Mutating a helical minibinder against a hydrogenase expression/formation protein

The binder covers a largely helical surface of a hydrogenase expression/formation protein from Azospirillum, where nonpolar side chains lie among charged ones.

Target sequence: MTDDLPPAAKPAKPSFPLPPLVDQLTDTHGYPRLDGADDQPWRGDSDTWVVFLPGHGKGNGETADVAVILPELVRVLSPHLKPAVAGPAAEQALLARAGMMSLPALLFLRGDSVLGSIPRVRDWTDYLERIAAILIGPEAPASRLQ

Starting binder: NEEEERERRFLLTALLEFARLFREAEERGEVDPEELMEEALRMLKELADKYGIDDISFLYKFAREMIEEWLKR

Computed backbone of the complex, before any changes:
């Protein structure tokens, strides 16, 4: 006998709370929170998404540092980069899809493709280089930049 | 839409150019922020011509914001 009642969306039980600055991304900056593995707003969207993978269940000081810089990165690329914050189930699903990486991380997606990732906190200049490399990628060869 | 794609390519290319500019400034050590702003604007105006971006006030605001973030480190 199968269960005819799909489980209601249940709040995740975090094993370790995230820094309050992560909550500010959703509460103050209005970034969507991805609550489940099936919450994939980039599917059916031609725009590029950046998903913050904050490292649920880990006490990592870098998570707050990435939460501070992410809004500035989104602002300078506005409106060409749509942000989201992954909850525990979405983070786990995205790691399974994108592969092993150190957290916190920024994961870049478009449609059904993972474009790239930036694990760990970086300085401003490093983020600029890495984001450009990921988003220009095979569509705009580096030779046009030199 | 083609205009949005040109703006997107302009912005991404500008990120690489700002990264180059900032790394050169880091190698020099001390940099006058006004001189850095002038270099940034020259670079952005060349890119804007290449990608058909006409909004000069946007270029100034963009350069200021990028430099301000870099100075915070």
């Amino acid at each position: 006998m199968t269960d005819d009642l799909p489980p209601a969306a249940k709040p995740a039980k975090p094993s370790f709370p995230l820094p309050p600055l992560v909550d500010q991304l959703t509460d103050t900056h209005g970034y969507p929170r991805l609550d489940g593995a099936d919450d994939q707003p980039w599917r059916g969207d031609s725009d590029t998404w950046v998903v913050f993978l904050p490292g649920h269940g880990k006490g990592n000081g870098e998570t707050a540092d990435v939460a501070v810089i992410l809004p500035e990165l989104v602002r300078v690329l506005s409106p060409h980069l749509k942000p989201a914050v992954a909850g525990p189930a979405a983070e786990q699903a995205l790691l399974a899809r994108a592969g092993m990486m150190s957290l916190p991380a920024l994961l870049f997606l478009r449609g059904d493709s993972v474009l790239g990732s930036i694990p760990r906190v970086r300085d401003w200049t490093d983020y600029l280089e890495r984001i450009a490399a990921i988003l220009i990628g095979p569509e705009a060869p580096a030779s046009r930049l030199q | 839409n083609e205009e949005e794609e040109r703006e997107r390519r302009f912005l991404l290319t500008a990120l690489l150019e700002f990264a180059r500019l900032f790394r050169e400034a880091e190698e020099r050590g001390e940099v006058d922020p006004e001189e850095l702003m002038e270099e940034a604007l020259r670079m952005l105006k060349e890119l804007a011509d290449k990608y058909g971006i006409d909004d000069i006030s946007f270029l100034y605001k963009f350069a200021r914001e990028m430099i301000e973030e870099w100075l915070k480190r």

The binder's helix 1 lies along target L77, L128, I131, A132, L135 and I136, while helix 3 covers target V76 and W124. Target E72, R75, R110 and E129 add charge around this patch. Nothing was measured in a lab: all structures are computed, and each effect is judged by a prediction model's score for the interface.

Each step mutates the binder and is compared with the running best, initially the starting sequence.

Step 1. K61->N sharply reduces predicted binding, and the model no longer places the binder with confidence. Binder K61, in helix 3, has no stable contact with the target, so contacts do not explain the loss. Asparagine's weaker preference for helices may contribute.

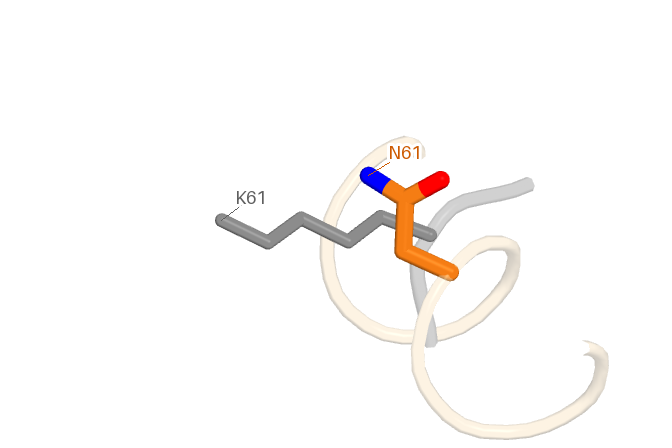
K61->N overlaid on the earlier pose, with no target residue near enough to draw; close-ups show old side chains in gray, new ones in orange and target residues in blue. Here and below, any dashes link polar atoms that lie close in one sampled model; the text goes by what most predictions agree on, which may be fewer bonds.

Step 2. F62->H is far inferior by the score and yields no reliable complex. Binder F62, in helix 3, rests against target V76. Histidine keeps a ring but is smaller and more polar, probably a poor match for valine's methyl groups.

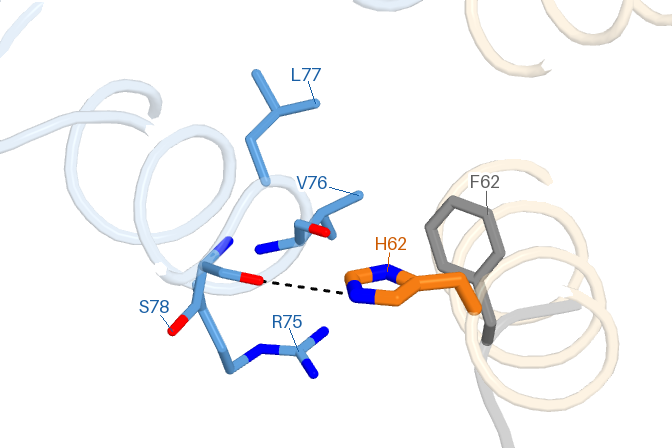
F62->H near target R75, V76, L77 and S78.

Step 3. E69->G is expected to enhance affinity and becomes the running best. The helix 3 glutamate touches target W124 and E72, whose negative charge it shares. Glycine only grazes W124, but removes that likely repulsion. Elsewhere, binder E65 now meets target R75 and binder E26 hydrogen-bonds to target T125. Binder L15 trades target L128 and I131 for A132, and binder R8 leaves target H80.

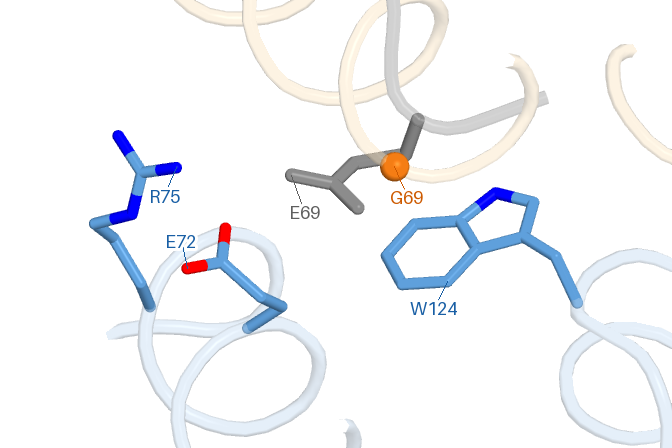
E69->G near target E72, R75 and W124.

Step 4. With E65->D/M66->E/E68->Q, all in helix 3, predicted affinity decreases steeply and the placement becomes uncertain. Binder M66 sits among target V76, W124 and L128, where burying a charge should be costly. However, shortening binder E65 could also disturb its salt bridge with target R75, which binder E68 only brushes, so the blame cannot be assigned.

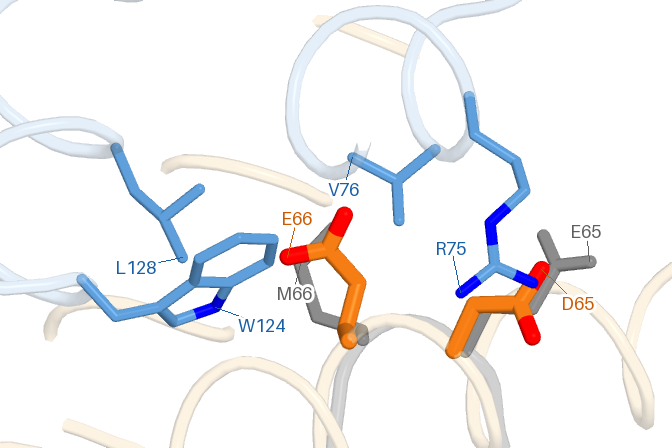
M66->E and E65->D overlaid on the earlier pose, near target R75, V76, W124 and L128.

Step 5. R8->K leaves predicted binding essentially unchanged and is not kept. The helix 1 arginine hydrogen-bonds to the backbone of target L135 but lies near the similarly charged target R110. Lysine leans on target H80 instead, suggesting that the hydrogen bond is dispensable.

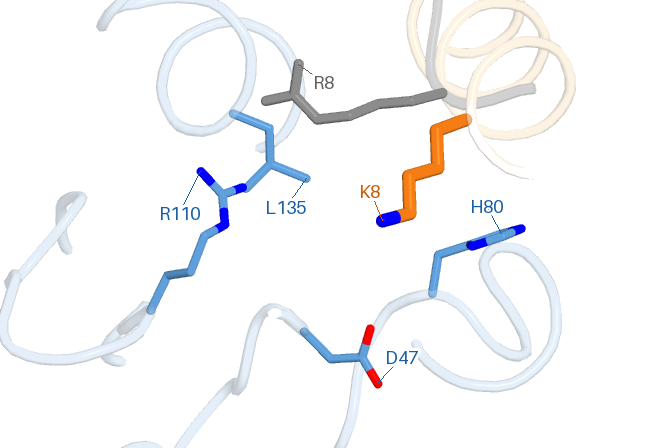
R8->K near target D47, H80, R110 and L135.

Step 6. F18->Y/F22->L/K72->E is expected to reduce affinity greatly, with no dependable pose. Binder F18 hardly reaches target L128, but binder F22 covers target W124, T125 and L128, which leucine may fill less well. Reversing the charge of binder K72 also turns a salt bridge with target E72 into a possible repulsion. Either could matter.

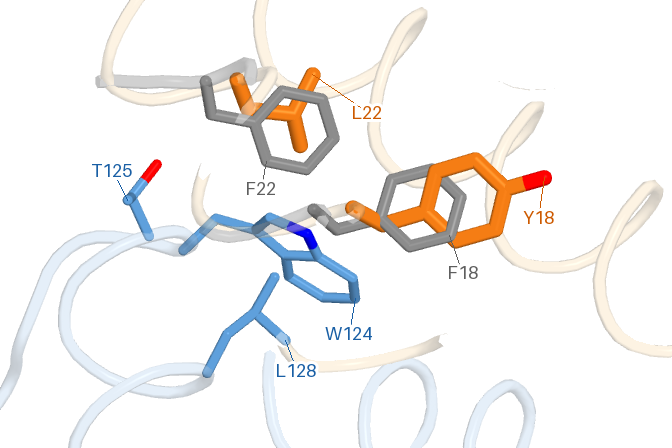
F22->L and F18->Y overlaid on the earlier pose, near target W124, T125 and L128.

Step 7. R8->E scores about level, and the running best stands. Glutamate might complement target R110, yet it scarcely touches that residue, while binder L15 regains target I131. With lysine and glutamate both tolerated, charge at position 8 seems unimportant.

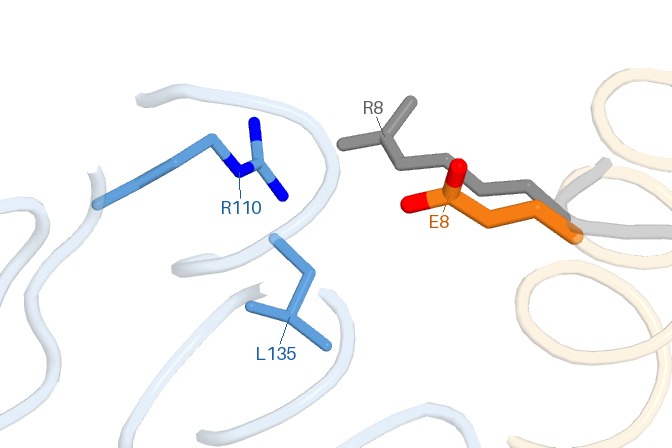
R8->E near target R110 and L135.

Step 8. For R23->I/E26->Q/E65->D, predicted binding is strongly reduced and no convincing complex forms. Isoleucine cannot reproduce the salt bridge from binder R23 to target E129. Binder E26's hydrogen bond to target T125 and binder E65's pairing with target R75 are also at stake, so the cause is unresolved.

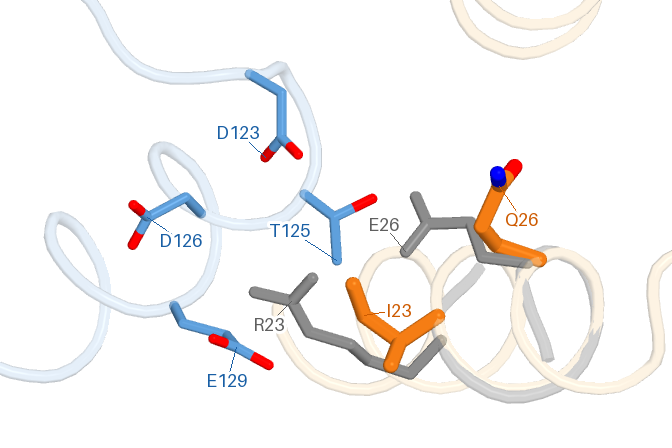
R23->I and E26->Q overlaid on the earlier pose, near target D123, T125, D126 and E129.

Step 9. F18->Y/R23->K/F62->L is much inferior by the score, leaving the pose in doubt. Lysine preserves the charge facing target E129, and in the running best binder F18 and F62 only skim target L128 and V76, respectively. These contacts explain little; the phenylalanines may help support the binder's own fold.

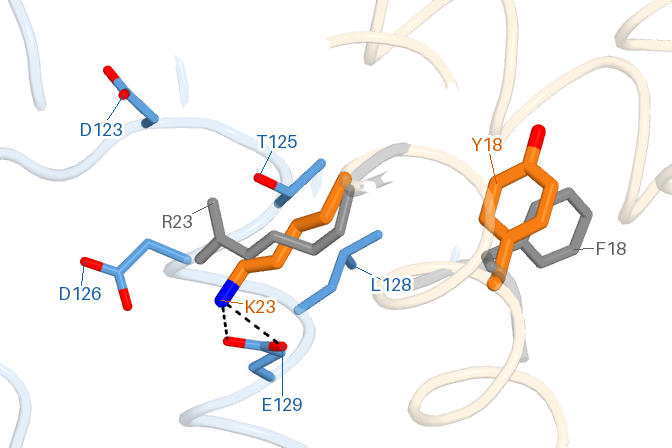
R23->K and F18->Y near target D123, T125, D126, L128 and E129.

Step 10. After E7->F/L15->Y/E68->L, predicted affinity decreases markedly and the model cannot settle on a placement. Binder E7 and E68 make little or no target contact, whereas binder L15 nestles against target L77 and A132. A bulky ring with a hydroxyl could crowd that nonpolar site, though it is not tested alone.

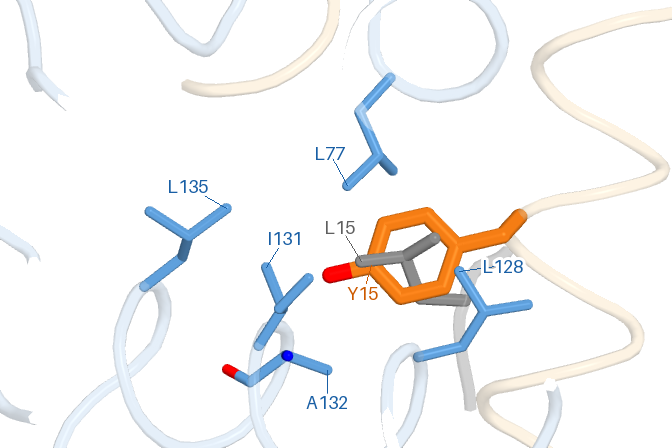
L15->Y near target L77, L128, I131, A132 and L135.

Step 11. L16->A is expected to reduce affinity severely, and confidence in the complex is lost. Binder L16, in helix 1, lies against target A132. A second alanine probably cannot span the gap, illustrating how a small target residue can need a larger partner.

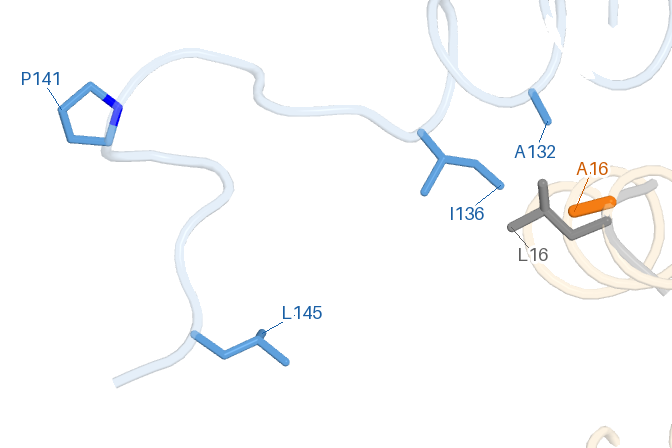
L16->A near target A132, I136, P141 and L145.

Step 12. R23->M greatly reduces predicted binding and gives no trustworthy pose. Binder R23, in helix 1, rests on target T125 and forms a salt bridge with target E129. Methionine offers a long, flexible chain without charge, so this single mutation suggests that the charge matters.

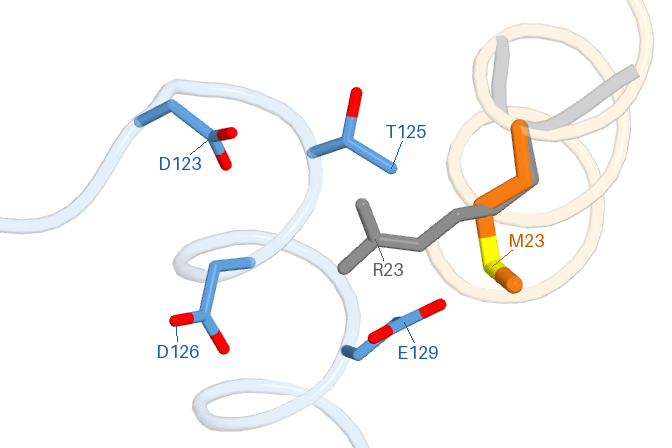
R23->M overlaid on the earlier pose, near target D123, T125, D126 and E129.

Step 13. L12->Y/L16->N/F22->M is far inferior by the score, with no secure placement. It alters three nonpolar contacts along helix 1: binder L12 with target L135 and I136, binder L16 with target A132, and binder F22 with the target patch around W124. Given step 11, the short, polar asparagine is a plausible but unproven cause.

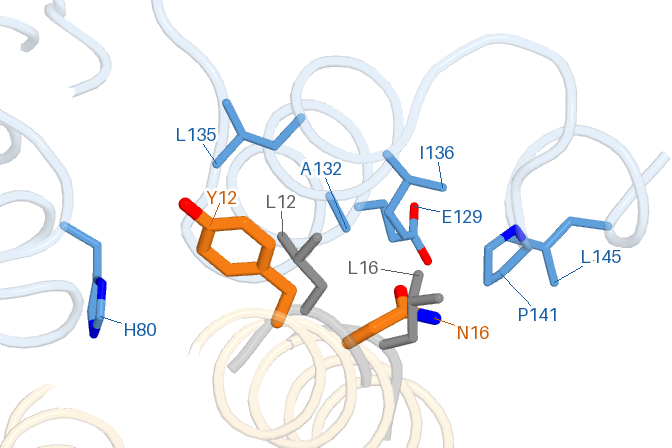
L12->Y and L16->N overlaid on the earlier pose, near target E129, A132, L135 and I136.

Step 14. With K72->R, predicted affinity holds steady, and the mutation is not adopted. At the end of helix 3, either side chain forms a salt bridge with target E72 while sitting near the positive target R75. The two appear interchangeable.

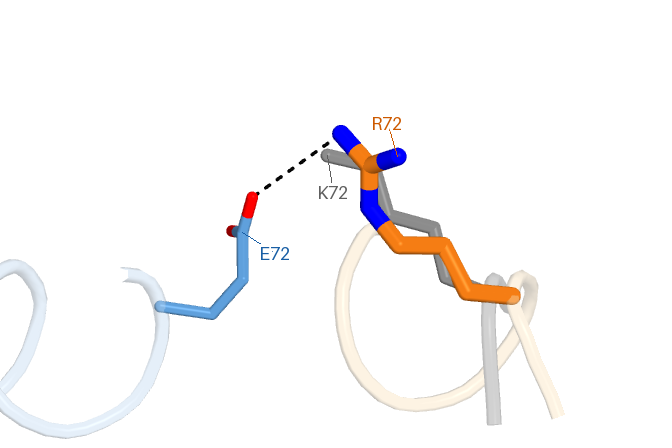
Binder K72->R beside target E72.

Step 15. E7->H/E65->W/M66->W causes a large drop in predicted binding and leaves the complex ill-defined. Binder E7 has no lasting target contact. The tryptophans, however, remove binder E65's salt bridge to target R75 and may overfill the space binder M66 occupies among target V76, W124 and L128. Their separate effects are unknown.

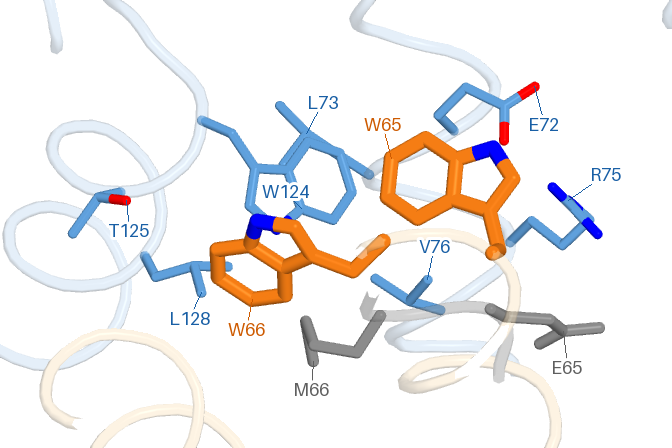
M66->W and E65->W overlaid on the earlier pose, near target R75, V76, W124 and L128.

Step 16. E5->R/L12->A/M66->L is superior by the score, and all three mutations join E69->G in the running best. Binder position 5 stays clear of the target. Binder A12 touches target A132 and I136, where leucine touched L135 and I136. Binder L66 retains methionine's contacts with target V76, W124 and L128, including a hydrogen bond to W124 involving the backbone.

A smaller residue 12 and a less flexible residue 66 may seat the helices better, but no mutation can be credited alone. Binder E4, R8 and L15 gain contacts with target S46, R110 and I131, respectively. Binder L11 leaves target L77, and the E26 hydrogen bond and E65 salt bridge disappear.

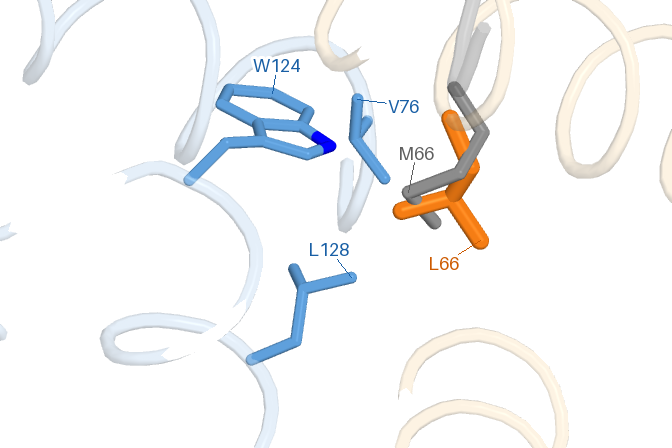
M66->L near target V76, W124 and L128.

Step 17. R23->K has no appreciable effect on predicted affinity and is not carried forward. Lysine keeps both the contact with target T125 and the salt bridge to target E129. Set beside the methionine of step 12, albeit in a different background, this supports a need for positive charge rather than arginine specifically.

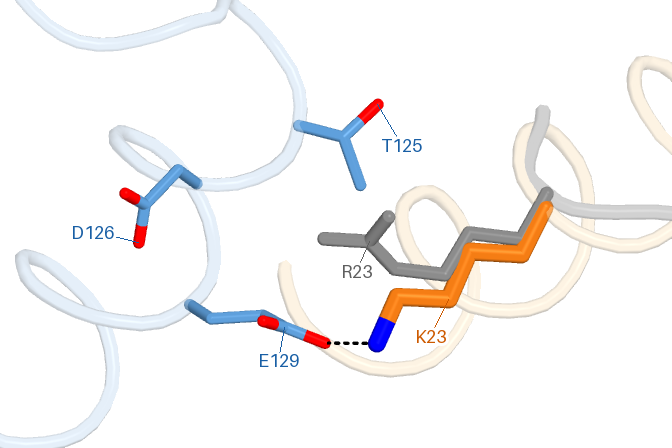
R23->K near target T125, D126 and E129.

Step 18. E65->P is expected to reduce affinity and is dropped. The glutamate lies against target R75, whereas proline shifts to target V76. Proline also lacks the backbone NH needed for helical hydrogen bonding, so it may distort helix 3.

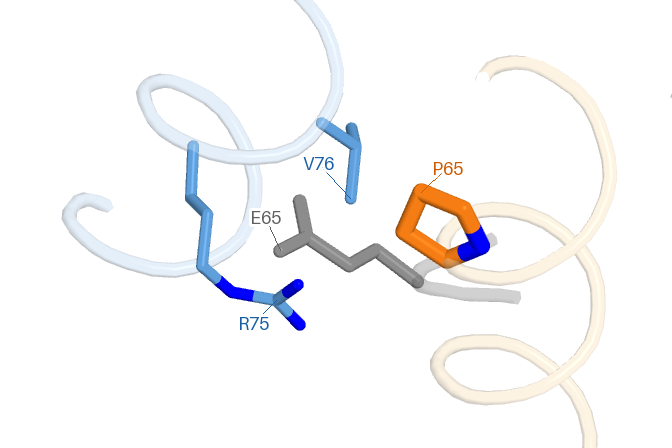
E65->P near target R75 and V76.

Step 19. For E4->K, predicted binding is about the same, so the running best stays. Near the start of helix 1, lysine keeps the hydrogen bond to target S46 and adds a salt bridge with target D47. Binder E65 also pairs with target R75 again. These additions bring no clear gain, perhaps because exposed charges are already well served by water.

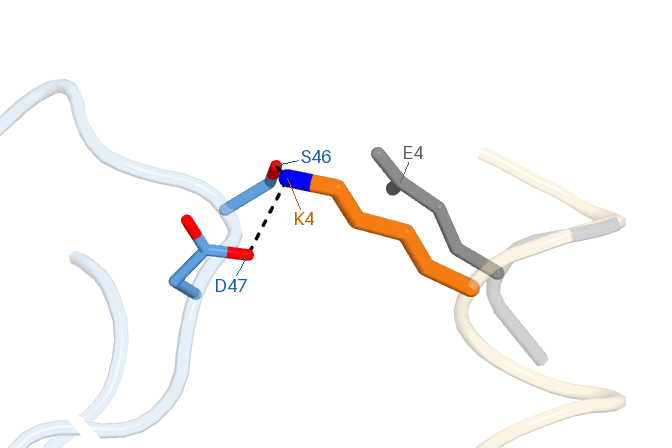
E4->K near target S46 and D47.

The overall best is the step 16 design, carrying E5->R/L12->A/M66->L/E69->G. It is far superior to the start by the score, and its interface is confidently predicted.

Final binder: NEEERRERRFLATALLEFARLFREAEERGEVDPEELMEEALRMLKELADKYGIDDISFLYKFARELIEGWLKR

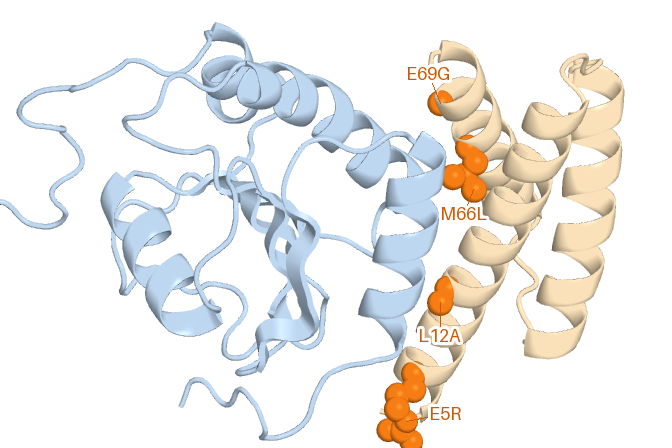
The final complex, with the target in pale blue, the binder in pale orange and side chains that differ from the start as orange spheres.

The predictions favor a nonpolar center bordered by suitable charges. In helix 1, binder L15 and L16 cover the target surface around L77, I131 and A132, and binder F22 meets target W124 and L128; alanine suffices at position 12 in the final combination. In helix 3, binder F62 and an aliphatic residue at 66 cover target V76, with the latter also reaching W124 and L128. Lysine or arginine suits binder position 23, facing target E129, and position 72, facing target E72. Binder positions 4 and 8 tolerate either charge.

The predictions argue against glutamate at binder position 69, alanine at 16, an uncharged residue at 23, asparagine at 61, histidine at 62 and proline at 65. Bulky or charged replacements in the nonpolar center also fare poorly, though that evidence comes only from combined mutations.